# Substitutions in a minibinder against RecX

The target was the regulatory protein RecX from Flavobacteriales.

Target sequence: MDNQNILIKIQRYCAYQERCTAEVVTKLKKLGALESDINKLINDLKNSSFLDEERYAISFAESKFHQKKWGLKKISSHLFQKGIAKEVIEKAISSISSEEISVALSLLYEKKWMSLSNETDPFKRKQKTLRYLLSKGYSYDEISIYFD

Starting binder sequence: MRVKSEKSREVRRELRELIPALRRQIARLERRLARSSSGGEERNRSTRRAIKRRRAQLAVVEAQLQ

The two are predicted to dock like this:
């Protein structure tokens, strides 16, 4: 498969949804791109706006927060693992207001607490609720308000 | 040659899928902008940037067909 065919296939891959550089590198290798060509292909995609890590990070943050109710810590950790620079991550999560976070957290708290109605020990119920909310990426300070 | 001809057909097939996909994305964004009345000016600015980006992408892809 030559570089023109690879370029068009990777352009289509990026057009379908926003991608981070790591995803694109992985796809290029699967398409048979030579290691020596990967950096040039990445730069071409960025210069033509098929690939943009800031767009990716914003889309990722909005999707995970609104659809999965992830807290900012979990969103940031996953973006970091994808190789997104710290300043780009901070920009991406900055559009999610503290008010939006508080509303999402209260809905998660109520749902999880109510789902544990069979746990009759209130200390164990609290600990299970707290662990779940931490696993969703909310900070201990955010969560502790609901238990005090 | 035979291998080159087969790859050229595959390239043209990929372009015939990608070009209409980009055109549909542009049309969807243009309809979204046309329906927005006054609220969400930052959203409208973001939509206009996305349209410009998709049009530039389409131009790059169409040049590859030549």
């Amino acid at each position: 498969m030559d570089n023109q065919n690879i370029l068009i296939k990777i352009q289509r891959y990026c057009a379908y949804q926003e991608r981070c550089t790591a995803e694109v590198v992985t796809k290029l290798k699967k398409l048979g791109a030579l290691e020596s060509d990967i950096n040039k292909l990445i730069n071409d995609l960025k210069n033509s706006s098929f690939l943009d890590e800031e767009r990716y990070a914003i889309s990722f943050a909005e999707s995970k927060f609104h659809q999965k109710k992830w807290g900012l810590k979990k969103i940031s950790s996953h973006l970091f693992q994808k190789g997104i620079a710290k300043e780009v991550i901070e920009k991406a999560i900055s559009s999610i207001s503290s008010e939006e976070i508080s509303v999402a957290l209260s809905l998660l708290y109520e749902k999880k607490w109510m789902s544990l109605s069979n746990e009759t020990d209130p200390f164990k119920r609290k600990q299970k609720t707290l662990r779940y909310l931490l696993s969703k990426g909310y900070s201990y300070d955010e969560i502790s308000i609901y238990f005090d | 040659m035979r291998v080159k001809s087969e790859k050229s057909r595959e390239v043209r097939r990929e372009l015939r899928e990608l070009i209409p996909a980009l055109r549909r994305q542009i049309a969807r964004l243009e309809r979204r902008l046309a329906r927005s009345s006054s609220g969400g000016e930052e959203r409208n600015r973001s939509t206009r940037r996305a349209i410009k980006r998709r049009r530039a992408q389409l131009a790059v892809v169409e040049a590859q067909l030549q």

Nothing here rests on measurement, as every structure and every effect on binding is a prediction.

## 1. K7F

Carrying K7F, the binder formed a weaker predicted interaction with the target than its parent, the starting design. Lys7, in a binder loop, had only grazed the target's Met1 and Asp2. The phenylalanine settled against target Gln4, but binder Val11 lost its packing on target Ile8, apparently a poor trade. The starting design remained the parent.

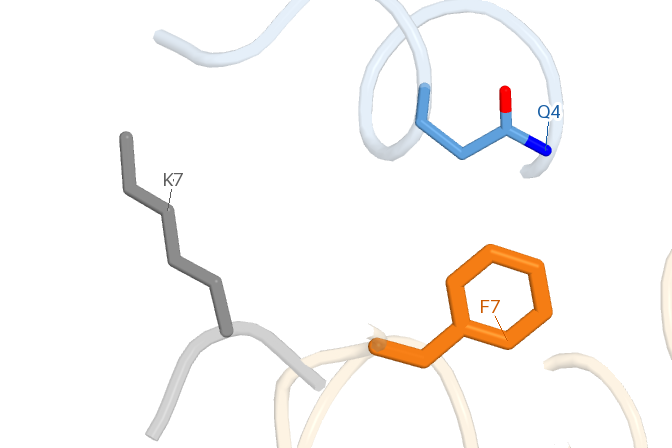
K7F beside target Gln4, with the old binder laid onto the new pose, the old side chain gray, the new one orange and the target residue blue. Each close-up shows one of several predicted models, with close polar atoms joined by dashes; only those that persist from model to model count as bonds in the text.

## 2. E14L

With E14L in place, predicted binding rose. Glu14, on the binder's first helix, had rested against target Ile8 and Lys9 and formed a salt bridge with target Arg12. Leucine kept the packing without the bridge, while binder Glu17 and Leu18 stopped packing against target Arg12 and Gln11, respectively. A nonpolar side chain probably suited the isoleucine and the lysine's aliphatic stem well enough to outweigh those losses. This candidate became the parent.

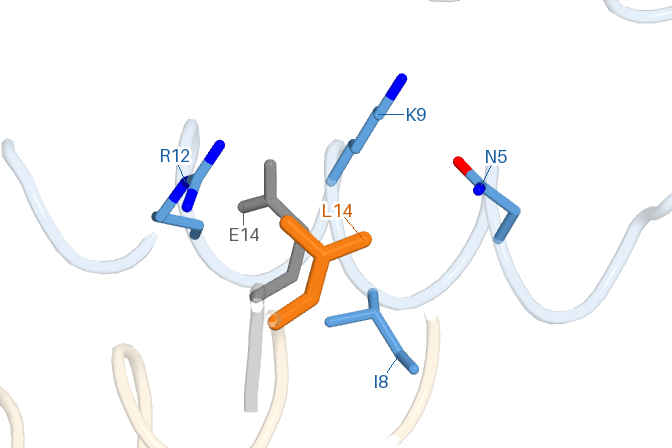
E14L with target Asn5, Ile8, Lys9 and Arg12.

## 3. E10K

The binder with E10K was predicted to underperform the parent. Glu10, on the first helix, by now only brushed target Asn5 and Lys9, and lysine brushed Asn5 alone. A positive charge near target Lys9 may have been unwelcome. Farther away, binder Arg54 lost its hydrogen bond to the backbone of target Ala15. Glutamate was retained.

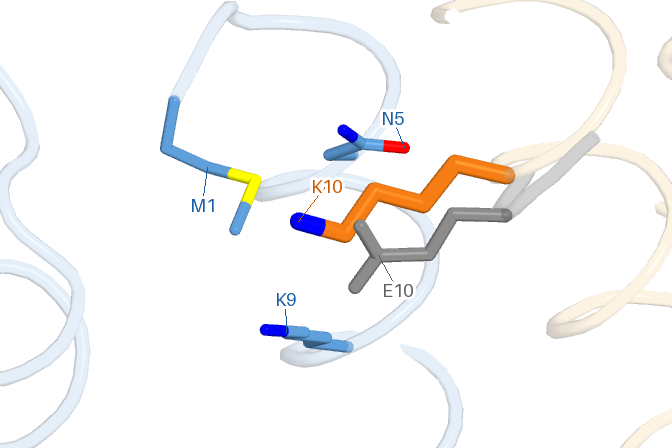
E10K with target Met1, Asn5 and Lys9.

## 4. L14Y

Carrying L14Y, the binder had a far weaker computed interaction than the parent. Leu14 had fitted against target Ile8 and Lys9, but the tyrosine candidate could not be placed reliably on the target, so its contacts could not be read. The longer, rigid side chain may simply have been too much for that spot. Leucine stayed.

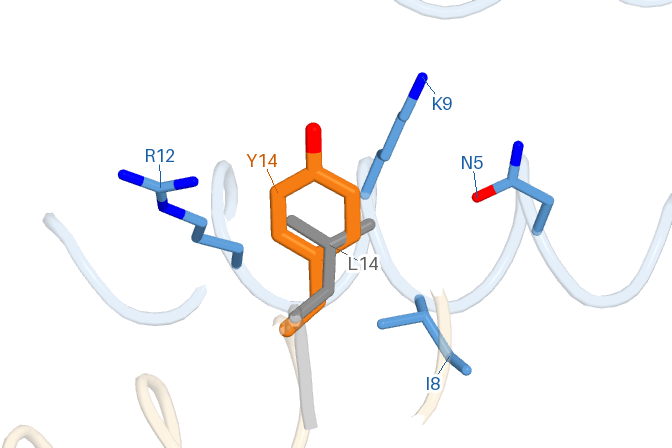
L14Y with target Asn5, Ile8, Lys9 and Arg12.

## 5. L22Y

With L22Y in place, predicted binding fell sharply. Leu22, farther along the binder's first helix, had made only glancing contact with target Ala15. No dependable arrangement of the complex emerged with tyrosine, leaving crowding or an awkwardly buried hydroxyl as conjecture. The parent was unchanged.

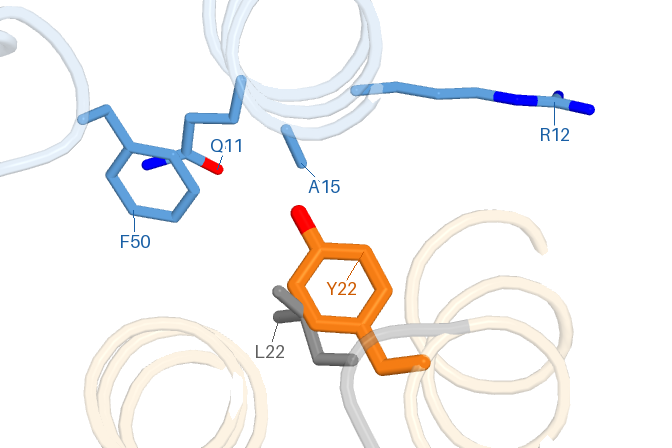
L22Y with target Gln11, Arg12, Ala15 and Phe50.

## 6. Q25Y

The binder with Q25Y was predicted to outbind the parent. Gln25, on the first helix, had hydrogen-bonded to the backbone of target Ala15. Tyrosine lay against that alanine instead, and binder Leu14 extended its packing to target Asn5. Covering a small nonpolar residue with a ring was plausibly worth more than a hydrogen bond that water could also supply. This candidate, carrying E14L and Q25Y, became the parent.

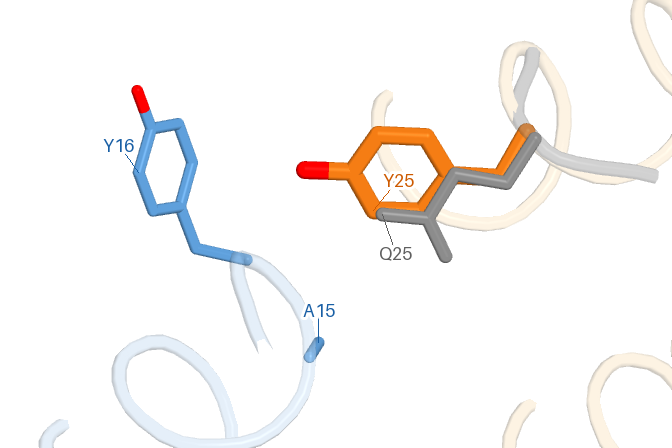
Q25Y with target Ala15 and Tyr16.

## 7. L22F

Carrying L22F, the binder made a weaker modelled interaction than the parent. Where leucine had skimmed target Ala15, phenylalanine pressed against both that residue and target Phe50. However, binder Leu14, Tyr25 and Val60 lost their respective packing on target Asn5, Ala15 and Ser48. Taken with the tyrosine result, this suggested that a ring at position 22 disturbed the surrounding fit. Leucine was kept.

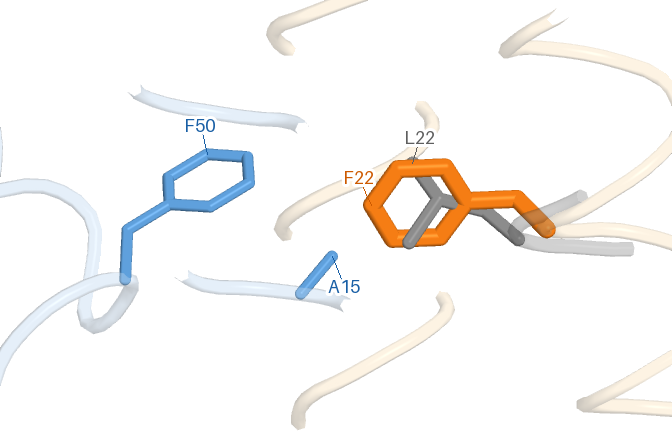
L22F with target Ala15 and Phe50.

## 8. E17K

With E17K in place, predicted binding stayed about level. Glu17, on the binder's first helix, had formed a salt bridge with target Arg12. Lysine packed against that arginine despite their like charges, and binder Leu18 regained its contact with target Gln11. Perhaps the bridge was worth little, as is common for exposed ion pairs, or the added packing compensated. The substitution was not carried forward.

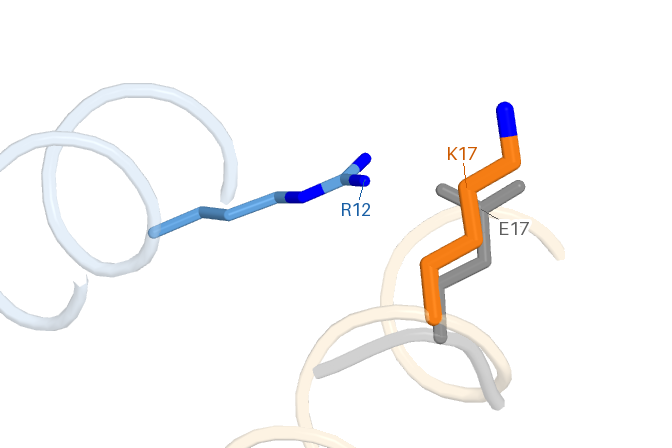
E17K with target Arg12.

## 9. Y25H

The binder with Y25H fell short of the parent in predicted binding. Tyr25 had covered target Ala15, whereas histidine found no lasting partner. Binder Leu14 also let go of target Asn5, and binder Arg53 lost a salt bridge with target Glu18. The smaller, more polar ring seemed unable to do the tyrosine's packing, and Tyr25 stayed.

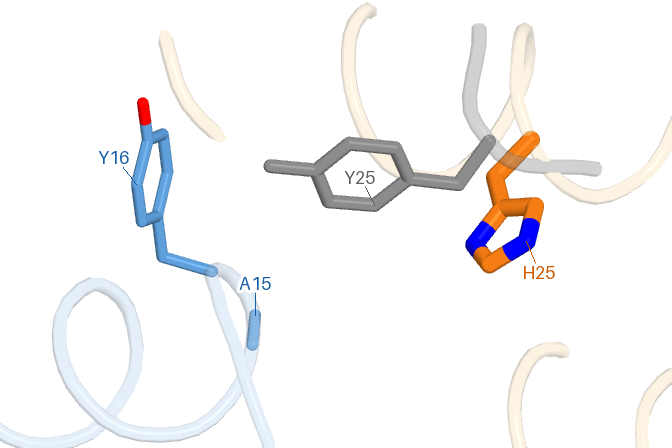
Y25H with target Ala15 and Tyr16.

## 10. E42F

Carrying E42F, the binder formed a stronger predicted interaction than the parent. Glu42, on the second helix, had no consistent contact with the target, but phenylalanine lay against target Glu62, His66 and Gln67. Polar residues like these still offer methylene groups and flat faces to an aromatic ring, and removing a negative charge near target Glu62 may also have helped.

On the first helix, binder Leu18, Leu22 and Tyr25 gained packing on target Gln11, Ala15 and Tyr16, respectively. Binder Val11 came off target Ile8, and binder Glu17 lost its bridge to target Arg12. This candidate became the parent, adding E42F to E14L and Q25Y.

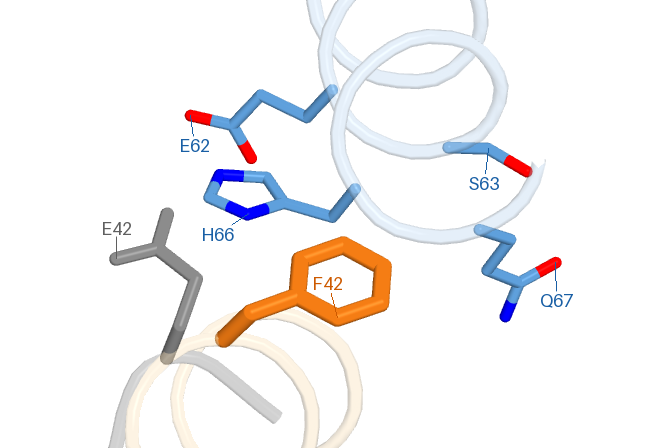
E42F with target Glu62, Ser63, His66 and Gln67, the old binder laid onto the new pose.

## 11. V60A

With V60A in place, computed binding fell. Val60, on the binder's second helix, had spanned Ser48 and Phe50 in a target loop, and alanine reached only the serine. Binder Val11 recovered its packing on target Ile8, but that apparently did not repay the lost nonpolar contact with the ring. Valine was retained.

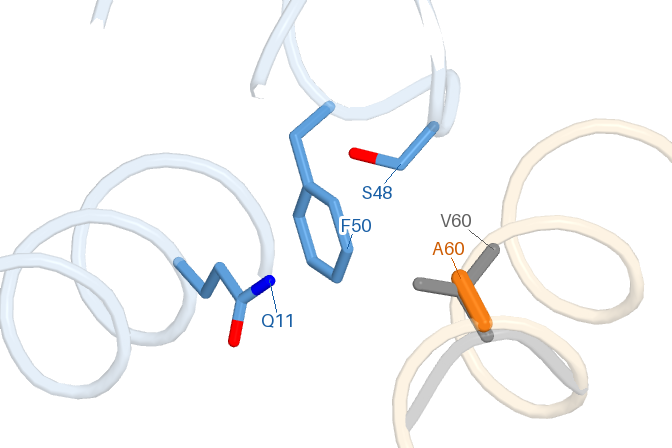
V60A with target Gln11, Ser48 and Phe50.

## 12. R54H

The binder with R54H was predicted to bind less well than the parent. From the second helix, Arg54 had hydrogen-bonded to the backbone of target Ala15 and Tyr16. Histidine instead bonded to the backbone of target Ser49 and packed against Ser49 and Phe50, with the binder sitting differently on the target. The arginine's reach and hydrogen-bond donors probably helped set the parent's orientation, and it was kept.

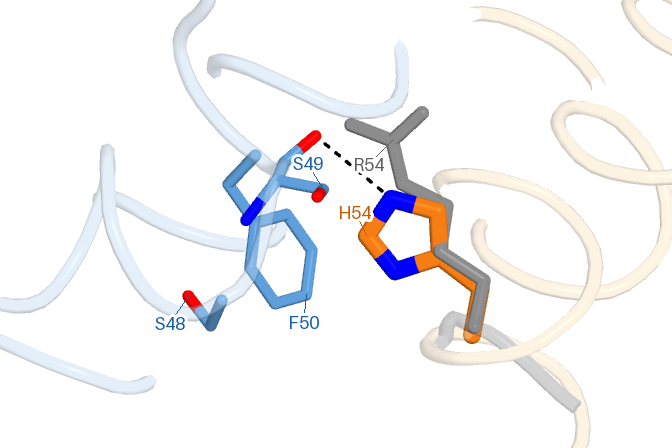
R54H with target Ser48, Ser49 and Phe50, the old binder laid onto the new pose.

## 13. R45T

Carrying R45T, the binder had a weaker modelled interaction than the parent. Arg45, on the second helix, had formed a salt bridge with target Glu62, while the short, neutral threonine held no steady contact. Binder Phe42 lost target His66, and binder Leu22 and Tyr25 lost target Ala15 and Tyr16, respectively.

Binder Val11 returned to target Ile8 and binder Glu17 again bridged to target Arg12, resembling the arrangement before E42F. Arg45 may therefore have helped sustain the fit that arrived with the phenylalanine. The parent stood.

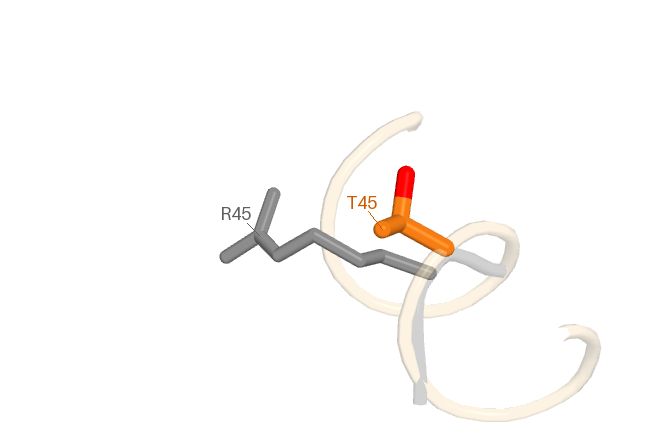
R45T with the old binder laid onto the new pose and no target residue near enough to draw.

## 14. E17W

With E17W in place, predicted binding dropped steeply. In this parent, binder Glu17 scarcely touched target Arg12. Tryptophan packed against it, but binder Leu14, Leu22 and Tyr25 lost their respective contacts with target Asn5, Ala15 and Tyr16. Since lysine had been tolerated here in an earlier parent, bulk was a likelier cause than the loss of negative charge. Glutamate stayed.

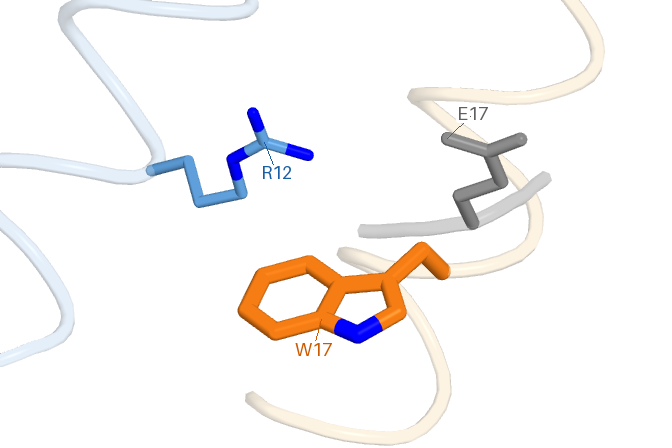
E17W with target Arg12.

## 15. Q64F

The binder with Q64F was predicted to underperform the parent by a wide margin. Gln64, near the end of the second helix, had hydrogen-bonded to target Gln11. The phenylalanine candidate gave no trustworthy placement, so there were no new contacts to interpret. Losing the hydrogen bond, adding a ring, or both could have been responsible. Glutamine was retained.

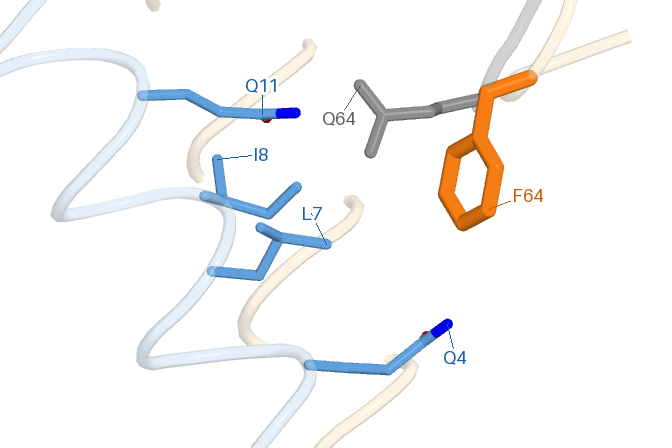
Q64F laid onto the parent's pose, with target Gln4, Leu7, Ile8 and Gln11.

## 16. F42A

Carrying F42A, the binder formed a weaker computed interaction than the parent. Alanine kept none of the ring's contacts with target Glu62, His66 and Gln67. The changes along the first helix also reversed: binder Leu18, Leu22 and Tyr25 lost target Gln11, Ala15 and Tyr16, while binder Val11 regained target Ile8 and binder Glu17 its bridge to target Arg12. Because alanine is also uncharged, the benefit of E42F probably depended on the ring and went beyond removing the glutamate. Phe42 was kept.

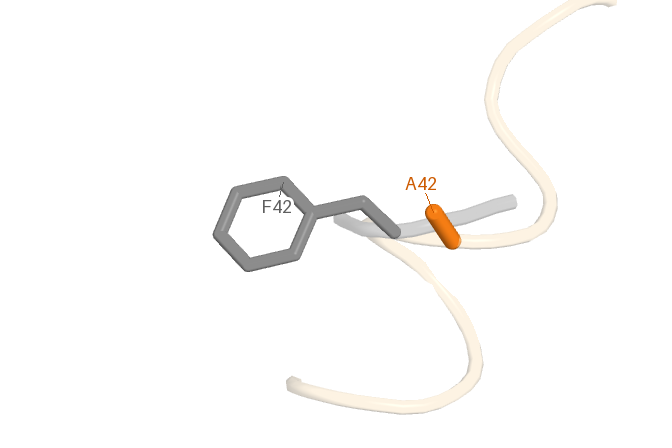
F42A with the old binder laid onto the new pose and no target residue close enough to show.

## The best design and what RecX favored

The best design carried E14L, Q25Y and E42F. It was predicted to bind far better than the starting design, and its interface was modelled with confidence.

Final binder sequence: MRVKSEKSREVRRLLRELIPALRRYIARLERRLARSSSGGEFRNRSTRRAIKRRRAQLAVVEAQLQ

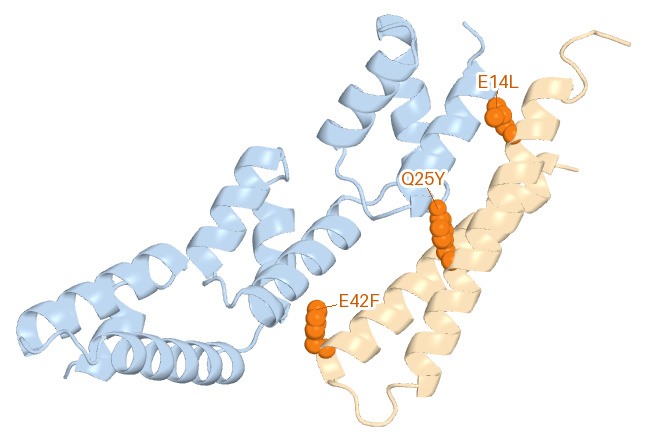
The whole final complex, with the target pale blue, the binder pale orange and the side chains from E14L, Q25Y and E42F as orange spheres.

On the binder's first helix, the predictions favored a largely aliphatic face along the target helix running from Gln4 to Tyr16. That meant leucine at position 14 against target Asn5, Ile8 and Lys9, leucine at 22 against target Ala15, and then a tyrosine ring at 25 over target Ala15 and Tyr16. Binder Val11, Leu15 and Leu18 completed this face but were never varied.

On the second helix, they favored an aromatic ring at 42 against target Glu62, His66 and Gln67, with arginine at 45 pairing with that glutamate. They also preferred arginine at 54 to reach the backbone of target Ala15 and Tyr16, valine at 60 to reach target Phe50, and glutamine at 64 to hydrogen-bond with target Gln11. Binder Arg49 and Arg53 added salt bridges to target Glu62 and Glu18, and binder Gln57 and Val61 lay against target Phe50, though their contributions went untested.

The predictions argued against shortening the side chains at binder positions 25, 42, 45, 54 and 60, against lysine at 10, and against the aromatic residues tried at 7, 14, 17, 22 and 64. Rings were favored at 25 and 42, where their own contacts came with added packing elsewhere in the interface.